Fitting an antibody to a helical surface of a HEPN domain protein

A glutamate sits among the hydrophobic side chains of a helix in the HEPN domain-containing protein from Halocatena, offering a charged partner on an otherwise greasy stretch of surface. This protein is the target, and the binder is an antibody Fv. All structures and changes in binding described here are computational predictions, and none has been confirmed by measurement.

Target sequence: MDVCMPDSPSPPDPVIELELAYDALNEADVLRKQGGDRGAISRLYYACFHAAQAVLYDRGFDPQTHGTAIRWFGQEVVVPGDASEAAGSFFNEMYDLRTEADYKPPPTANVEALYVRTEVFIDDMAALLGADADTGEE

Starting antibody: VH: EVQLVESGGGLVQPGGSLRLSCAASGFTSTIYFMTWVRQAPGKGLEWVSVIYFNGRTHYADSVKGRFTISRHNSKNTLFLQMNSLRAEDTAVYYCARTDIRKGRTVWGQGTTVTVSS VL: DIQMTQSPSSLSASVGDRVTITCRASQSIYTLLNWYQQKPGKAPKLLIFAATRLQTGAPSRFSGSGSGTDFTLTISSLQPEDFATYYCQQTDSLSPRTFGQGTKLEIK

Predicted complex (target, then binder):
């Protein structure tokens, strides 16, 4: 259950992961507007997961489980100060909320607020990838 | 208002080279990719190449090793350097820019490349 | 590579008709599909992105539906300016981002 998706569409590529993050965010927006809060929370978690994984891939890490992805994000992105402690806590919060949404009565979480916070999280990860954009282009 | 304008097309002999340009204006997104798509006379759309905001690139197999996509960030200009041109490269070449956050794509008007003796 | 198959390859319809064009992917692409309109001699225009989302400025008579492998573009009431060729494109893979072969819509 904690194993990452084995059929990722391509090799570990930061920009593919970032696209997958925004696609999951947009899918969550559709689901929440249709009243599908449990589905929306699940997609918001995967949006965070893909965004974090994009940064980890860019840094040469390829986590094999969701737990490893969360721990390595903490170790390799939050501890160095590249992402805030609040970002690390949010990623973990979304993992917990996804677990609740899959197996328990719908959470009382404010899905609209979670959507906005997820968008900020992904934008912050995209900014970390953009810091390496100058790779010899002129 | 957003705009893409391609230029640099023309007539070239097989084995020749040509450089296409695409000038972008009015865009505010910083999380994007830009694409070259071509359309041979009477045919459908064919994806050619992409460059992301972080400089990563990908190419269709049919153009790998012959074409190079690049950009000049300070001028908001996309380029396609086309070498070793073949008759099958004859097409209208479009540039397109996609806002990754929303998946929305804006197209230029195209520039025509003719590879003929 | 992900193959995109459009149906029909051409059709004729009258002003006011409801028109449906379909696109099938050779594997699941979730909602990662765009629809484009191209008029003769003109650049393609984005109509629908993420399978269902109407591009700003596109007429509301256009709608998209589907996820996974089967997708549909619908024109609720055909207008004379809708004479064009329509393309779907998968956006799930970086290379290639495959287009369908196109559907030519002719107005009677």
């Amino acid at each position: 259950m904690d194993v990452c998706m084995p059929d990722s569409p391509s090799p570990p590529d930061p920009v593919i992961e970032l696209e997958l993050a925004y696609d999951a965010l947009n899918e969550a927006d559709v689901l929440r507007k249709q009243g599908g809060d449990r589905g929306a929370i699940s997609r918001l978690y995967y949006a965070c997961f893909h965004a974090a994984q994009a940064v980890l891939y860019d840094r040469g890490f390829d986590p094999q489980t969701h737990g490893t992805a969360i721990r390595w994000f903490g170790q390799e992105v939050v501890v160095p100060g590249d992402a805030s402690e609040a970002a690390g806590s949010f990623f973990n919060e979304m993992y917990d909320l996804r677990t609740e949404a899959d197996y328990k009565p719908p959470p009382t979480a404010n899905v609209e607020a979670l959507y906005v916070r997820t968008e900020v999280f992904i934008d912050d990860m995209a900014a970390l990838l953009g810091a390496d954009a100058d790779t010899g282009e002129e | 208002e957003v705009q893409l304008v391609e230029s640099g097309g023309g007539l070239v002999q097989p084995g020749g080279s040509l450089r296409l340009s695409c000038a972008a204006s009015g865009f505010t997104s910083t999380i994007y990719f830009m694409t070259w798509v071509r359309q041979a006379p009477g045919k459908g759309l064919e994806w050619v190449s992409v460059i992301y905001f972080n400089g990563r690139t990908h190419y269709a197999d049919s153009v790998k090793g012959r074409f190079t996509i690049s950009r000049h960030n300070s001028k908001n200009t996309l380029f396609l350097q086309m070498n070793s041109l073949r008759a099958e490269d004859t097409a209208v070449y479009y540039c397109a820019r996609t806002d990754i956050r929303k998946g929305r794509t804006v197209w230029g008007q195209g520039t025509t490349v003719t590879v003929s003796s | 590579d992900i193959q995109m198959t459009q149906s029909p390859s051409s059709l004729s319809a009258s002003v006011g008709d409801r028109v449906t064009i379909t696109c099938r992917a050779s594997q699941s692409i979730y909602t990662l599909l765009n629809w484009y309109q191209q008029k003769p001699g003109k650049a393609p225009k984005l109509l629908i992105f993420a399978a269902t989302r109407l591009q700003t400025g596109a007429p509301s008579r256009f709608s998209g539906s589907g996820s996974g492998t089967d997708f549909t573009l619908t024109i609720s009431s055909l207008q004379p300016e809708d004479f064009a060729t329509y393309y779907c494109q998968q956006t799930d893979s970086l290379s290639p981002r495959t287009f369908g072969q196109g559907t030519k819509l002719e107005i009677k």

Numbering runs sequentially along each chain and follows no antibody scheme. Antibody residues are marked heavy or light, and all others belong to the target.

The glutamate is Glu19. In the starting model it accepts a hydrogen bond from heavy Tyr52, forms a salt bridge with light Arg97 and lies against heavy Ile100. One helical turn away, Tyr22 is met by heavy Ile31, Ile100 and Arg101. Each mutant is built on, and compared with, the working design, the best one so far.

The first mutant has lysine in place of heavy Tyr52, tryptophan in place of light Asp92 and histidine in place of light Leu94. Predicted binding is greatly reduced, and no reliable complex emerges. The tyrosine in CDR-H2 had covered Val15 as well as bonding to Glu19, and the leucine in CDR-L3 had rested on Ile16. More polar replacements may suit these hydrophobic neighbours poorly, but the three effects cannot be separated.

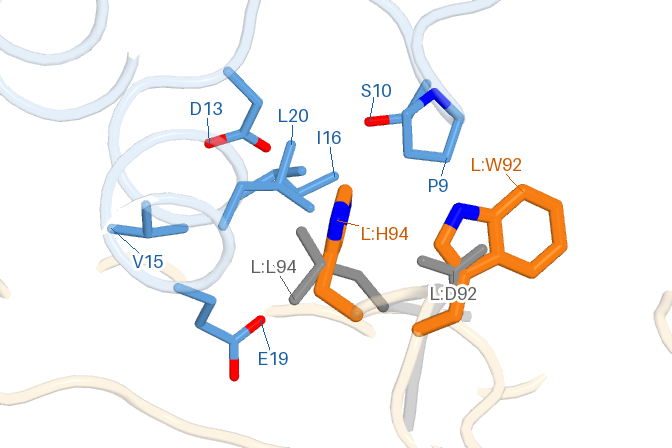
Light Leu94 to histidine and Asp92 to tryptophan, overlaid on the earlier pose near Pro9, Ile16 and Leu20, with old side chains gray, new ones orange and target residues blue. Here and below, any dashes link polar atoms that lie close in one sampled model; a bond that most other predictions lack is treated as absent in the text.

Leucine in place of heavy Ile31, leucine in place of heavy Tyr52 and glycine in place of heavy Asn54 are together predicted to be strongly deleterious. The model finds no convincing placement. Leucine cannot reproduce the tyrosine's hydrogen bond, and altered branching at heavy 31, in CDR-H1, might disturb the fit against Tyr22 and Ala126.

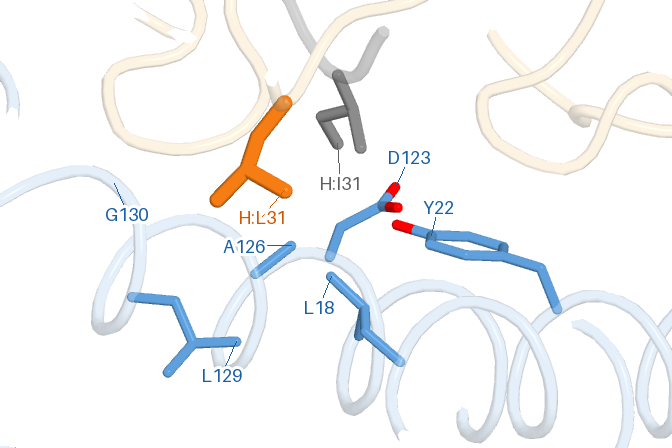
Heavy Ile31 to leucine, shown with Leu18, Tyr22 and Ala126.

With phenylalanine in place of heavy Tyr52, leucine in place of heavy Arg101 and asparagine in place of light Arg53, predicted binding is again sharply reduced. The resulting geometry is uncertain. The mutations remove the hydroxyl that bonds to Glu19, the CDR-H3 charge that pairs with Glu119 and Asp123, and the long CDR-L2 side chain that reaches Asn26. Losing two positive charges is plausibly costly on so acidic a surface.

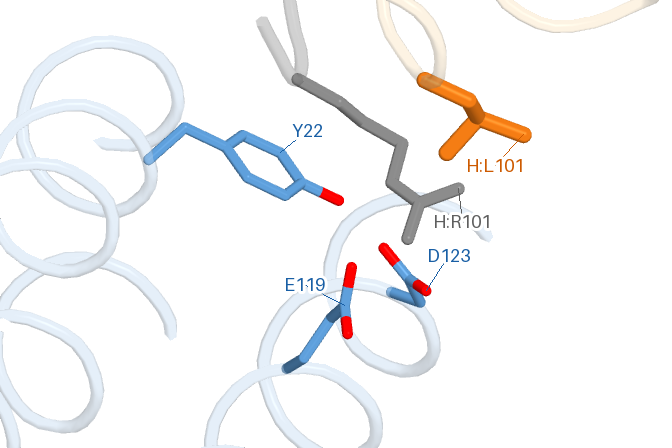
Heavy Arg101 to leucine, overlaid on the earlier pose beside Tyr22, Glu119 and Asp123.

Phenylalanine in place of heavy Ile51, combined with tyrosine in place of light Arg53, is predicted to be deleterious. The antibody shifts, and the tyrosine lies against Glu27 and Val30 without the arginine's hydrogen bond to Asn26. Heavy 51 makes no lasting target contact in either form, though a larger side chain there could affect the loop indirectly.

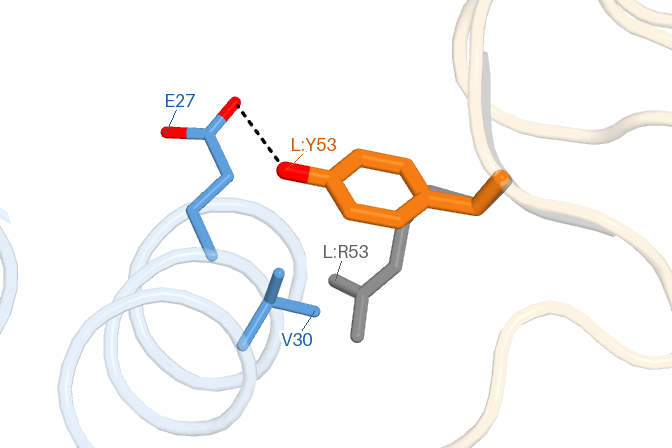
Light Arg53 to tyrosine near Glu27 and Val30, with the earlier antibody overlaid on the new pose.

Tryptophan in place of heavy Tyr52, made alone, greatly reduces predicted binding. No dependable pose remains. In these surroundings the larger ring apparently cannot substitute for the tyrosine's combination of packing on Val15 and bonding to Glu19.

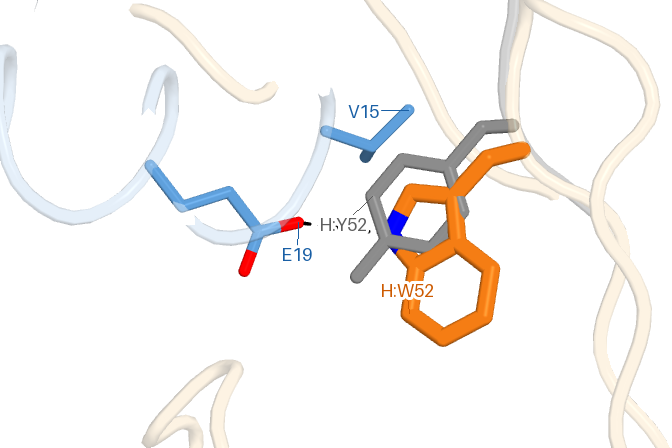
Heavy Tyr52 to tryptophan, shown with Val15 and Glu19.

The next mutant carries tyrosine in place of heavy Phe53 and histidine in place of light Arg97, and is predicted to be highly deleterious. Its placement is unresolved. The phenylalanine had occupied a nonpolar patch formed by Leu18, Leu129 and Gly130, where a hydroxyl may lack a partner. Histidine, shorter than arginine and mostly uncharged, is unlikely to preserve the salt bridge to Glu19.

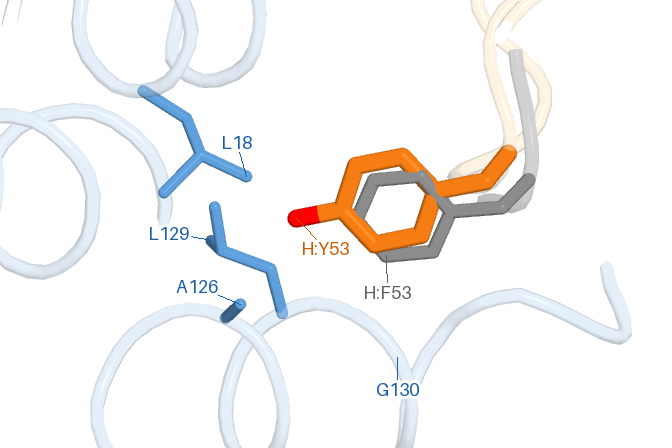
Heavy Phe53 to tyrosine, overlaid on the earlier pose among Leu18, Ala126, Leu129 and Gly130.

Predicted binding is reduced by serine in place of heavy Arg101 together with alanine in place of light Asp92. Serine still touches Tyr22 but loses the salt bridges to Glu119 and Asp123, while alanine only grazes Pro9 and Ile16. The antibody moves, breaking the hydrogen bonds from heavy Tyr52 to Glu19 and heavy His58 to Asp13. New packing on Leu18 and Glu137 evidently does not compensate. The starting antibody remains the working design.

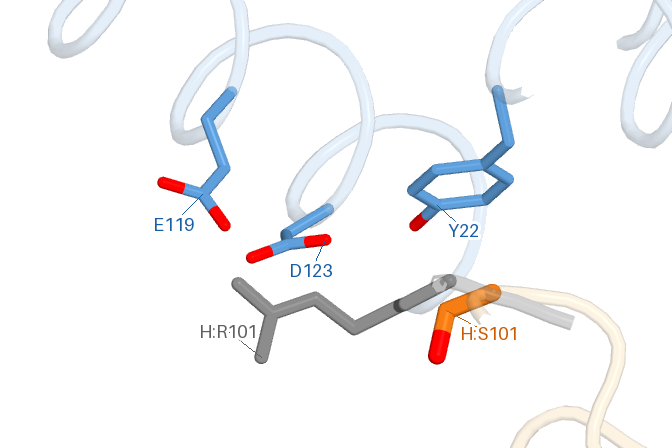
Heavy Arg101 to serine, shown with Tyr22, Glu119 and Asp123.

Tyrosine in place of heavy His58 and tryptophan in place of light Asp92 are jointly predicted to be beneficial. The pose adjusts, and the tryptophan packs against Leu20, whereas the aspartate had no persistent partner. The tyrosine only brushes Asp13, giving up the histidine's hydrogen bond. Added hydrophobic contact and one less negative charge could explain the gain, although neither mutation is tested alone. Both enter the working design.

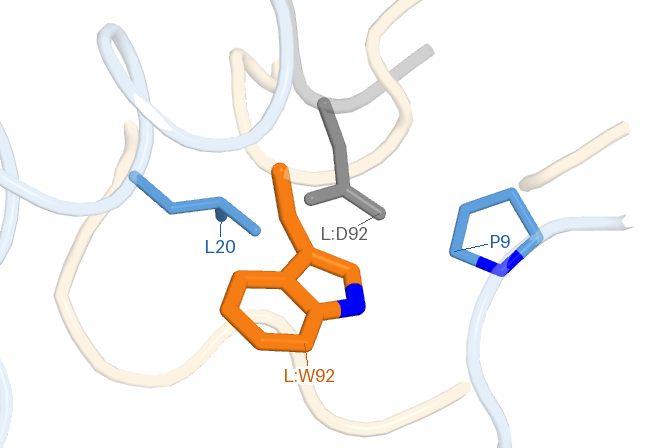
Light Asp92 to tryptophan, shown with Pro9 and Leu20.

With tryptophan in place of heavy Tyr52, methionine in place of heavy Asn54 and alanine in place of light Leu94, predicted binding is improved. The tryptophan lies across Val15 and Glu19, the methionine packs on Val15 and Leu129, which asparagine scarcely reached, and the alanine meets Asp13 and Ile16. Heavy Phe53, heavy Tyr58 and light Trp92 gain contacts with Ala126, Val15 and Pro9, respectively. All three mutations are kept.

The same tryptophan at heavy 52 was deleterious in the starting antibody, so its effect depends on context, and the hydrogen bond it replaces is dispensable here. The smaller residue at light 94 or the earlier change of pose may make room for it.

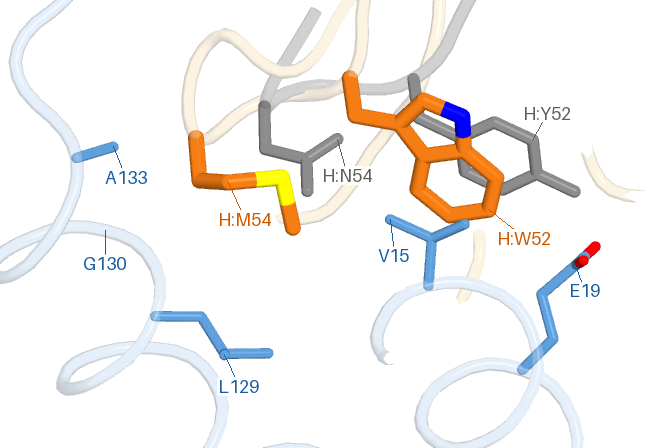
Heavy Asn54 to methionine and Tyr52 to tryptophan, shown with Val15, Glu19 and Leu129.

Methionine in place of heavy Trp52, paired with tyrosine in place of heavy Lys102, is predicted to be severely deleterious. The complex is no longer well defined. A flexible chain may cover Val15 and Glu19 less well than a flat ring. The lysine had only skimmed Asn26, but its charge is also lost.

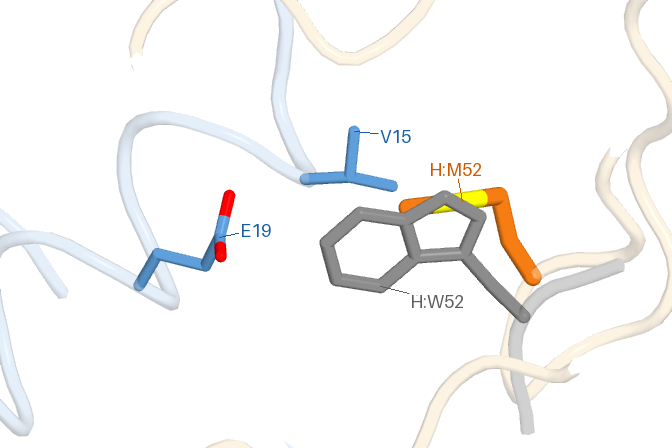
Heavy Trp52 to methionine, overlaid on the earlier pose beside Val15 and Glu19.

Predicted binding is also much reduced with tryptophan in place of heavy Ile31 and tyrosine in place of light Arg97. Without a trustworthy pose, two explanations stay open: the bulky indole may crowd Tyr22, and tyrosine cannot form the salt bridge to Glu19.

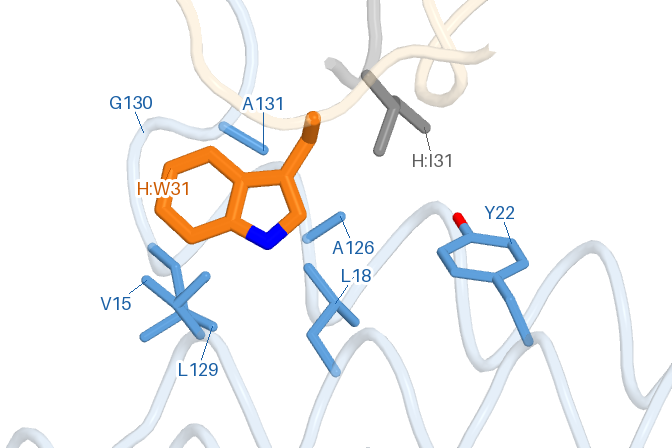
Heavy Ile31 to tryptophan, shown with Leu18, Tyr22 and Ala126.

Leucine in place of heavy Ile100 improves predicted binding and joins the working design. This CDR-H3 residue keeps its contact with Tyr22 and loses the one with Glu19, which does not explain the gain. Moving the branch point away from the backbone may let the loop settle more comfortably.

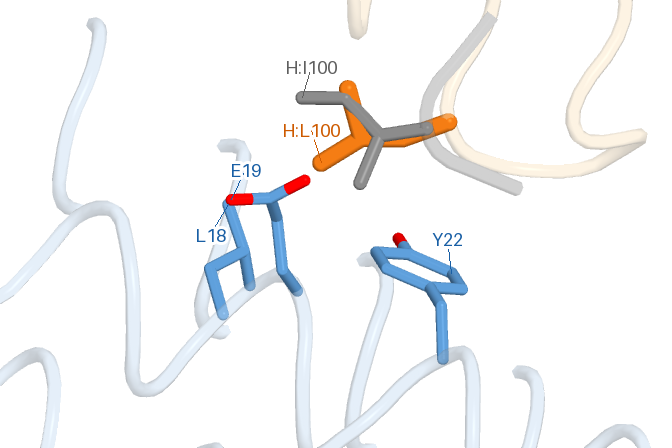
Heavy Ile100 to leucine, shown with Leu18, Glu19 and Tyr22.

Serine in place of heavy Arg56 and glutamate in place of light Ala94 are predicted to be very deleterious in combination. No credible arrangement is found. Serine forfeits the salt bridge to Asp58, and glutamate brings a negative charge to a position beside Asp13. Both are likely to work against the target's acidity.

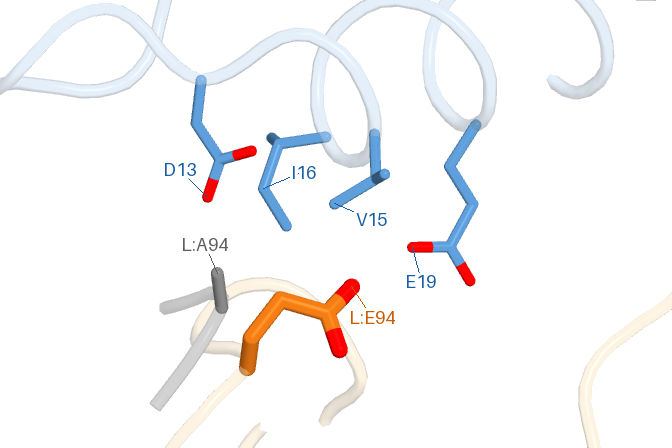
Light Ala94 to glutamate, shown with Asp13, Ile16 and Glu19.

Threonine in place of heavy Met54, with lysine in place of light Arg53, reduces predicted binding. Methionine had spanned Val15, Leu129 and Gly130, whereas threonine reaches only Leu129. The lysine stays against Glu27 and adds a hydrogen bond to the backbone of Asp23, but heavy His72 loses contact with Glu138. Diminished packing is a reasonable explanation.

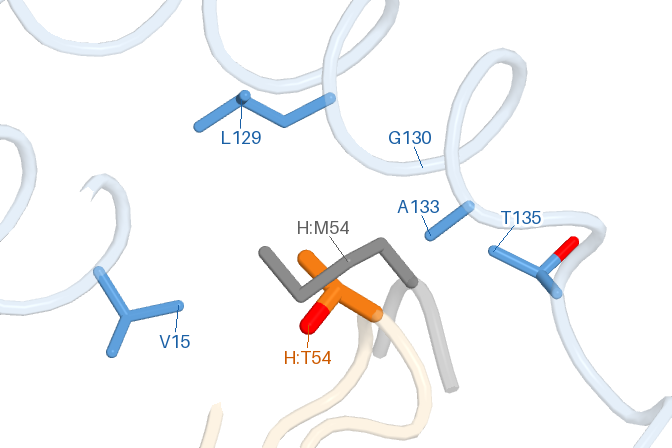
Heavy Met54 to threonine, shown with Val15, Leu129 and Gly130.

Alanine in place of heavy Ile31 and aspartate in place of heavy Met34 are together predicted to be beneficial, and both are retained. Alanine still touches Tyr22, and heavy Phe53 now packs against that ring too, perhaps because it has more room. Heavy His72 lets go of Glu138 here as well, so that contact seems inessential. Heavy 34 has no sustained target contact before or after, and its contribution is unclear.

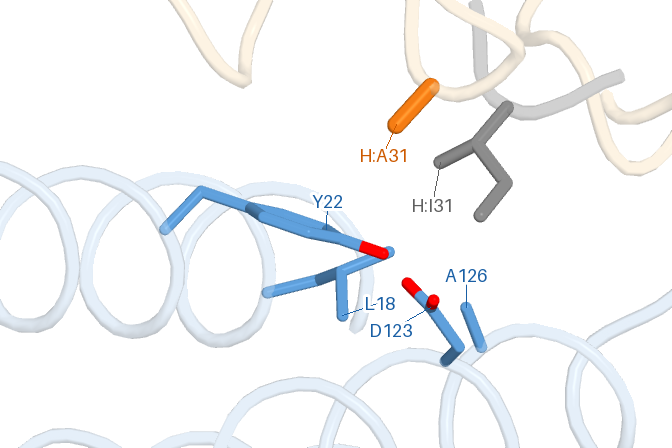
Heavy Ile31 to alanine, shown with Leu18, Tyr22 and Ala126.

This mutant is the best design overall, with a confidently modelled interface and predicted binding greatly improved over the start. It carries heavy Ala31, Asp34, Trp52, Met54, Tyr58 and Leu100, with light Trp92 and Ala94.

Final antibody: VH: EVQLVESGGGLVQPGGSLRLSCAASGFTSTAYFDTWVRQAPGKGLEWVSVIWFMGRTYYADSVKGRFTISRHNSKNTLFLQMNSLRAEDTAVYYCARTDLRKGRTVWGQGTTVTVSS VL: DIQMTQSPSSLSASVGDRVTITCRASQSIYTLLNWYQQKPGKAPKLLIFAATRLQTGAPSRFSGSGSGTDFTLTISSLQPEDFATYYCQQTWSASPRTFGQGTKLEIK

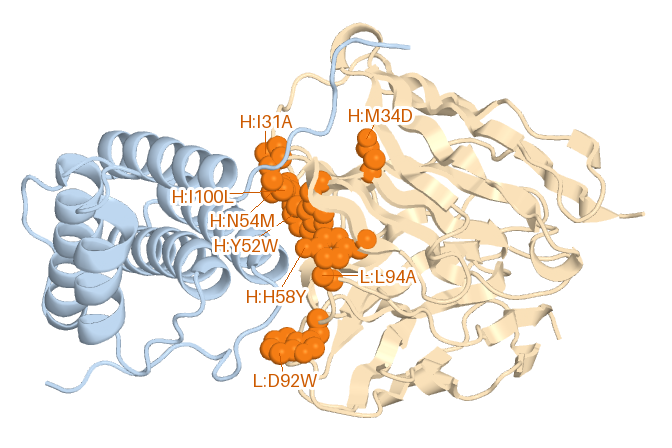
The final complex, with the target pale blue, the antibody pale orange and the side chains that differ from the start as orange spheres.

The predictions favor a closely fitted hydrophobic centre on this target. It takes an aromatic ring at heavy 52 over Val15 and Glu19, with tryptophan suitable only alongside compatible neighbours, phenylalanine at heavy 53 against Leu18, Tyr22 and Ala126, and a long nonpolar chain at heavy 54 against Leu129. Small heavy Ala31 and aliphatic heavy Leu100 also meet Tyr22. Toward the target's N-terminus, the favored set is heavy Tyr58 at Asp13, light Trp92 at Ser8 and Pro12, and compact light Ala94 at Ile16.

They also favor keeping the arginines that answer the target's acids: light 97 for Glu19, heavy 101 for Glu119, heavy 56 for Asp58, and light 53 for Asp23 and Glu27. Every mutant that replaces one has reduced predicted binding, although each carries other mutations too. On similarly combined evidence, the changes to avoid are a nonaromatic residue at heavy 52, bulk at heavy 31, a short polar residue at heavy 54 and a negative charge at light 94.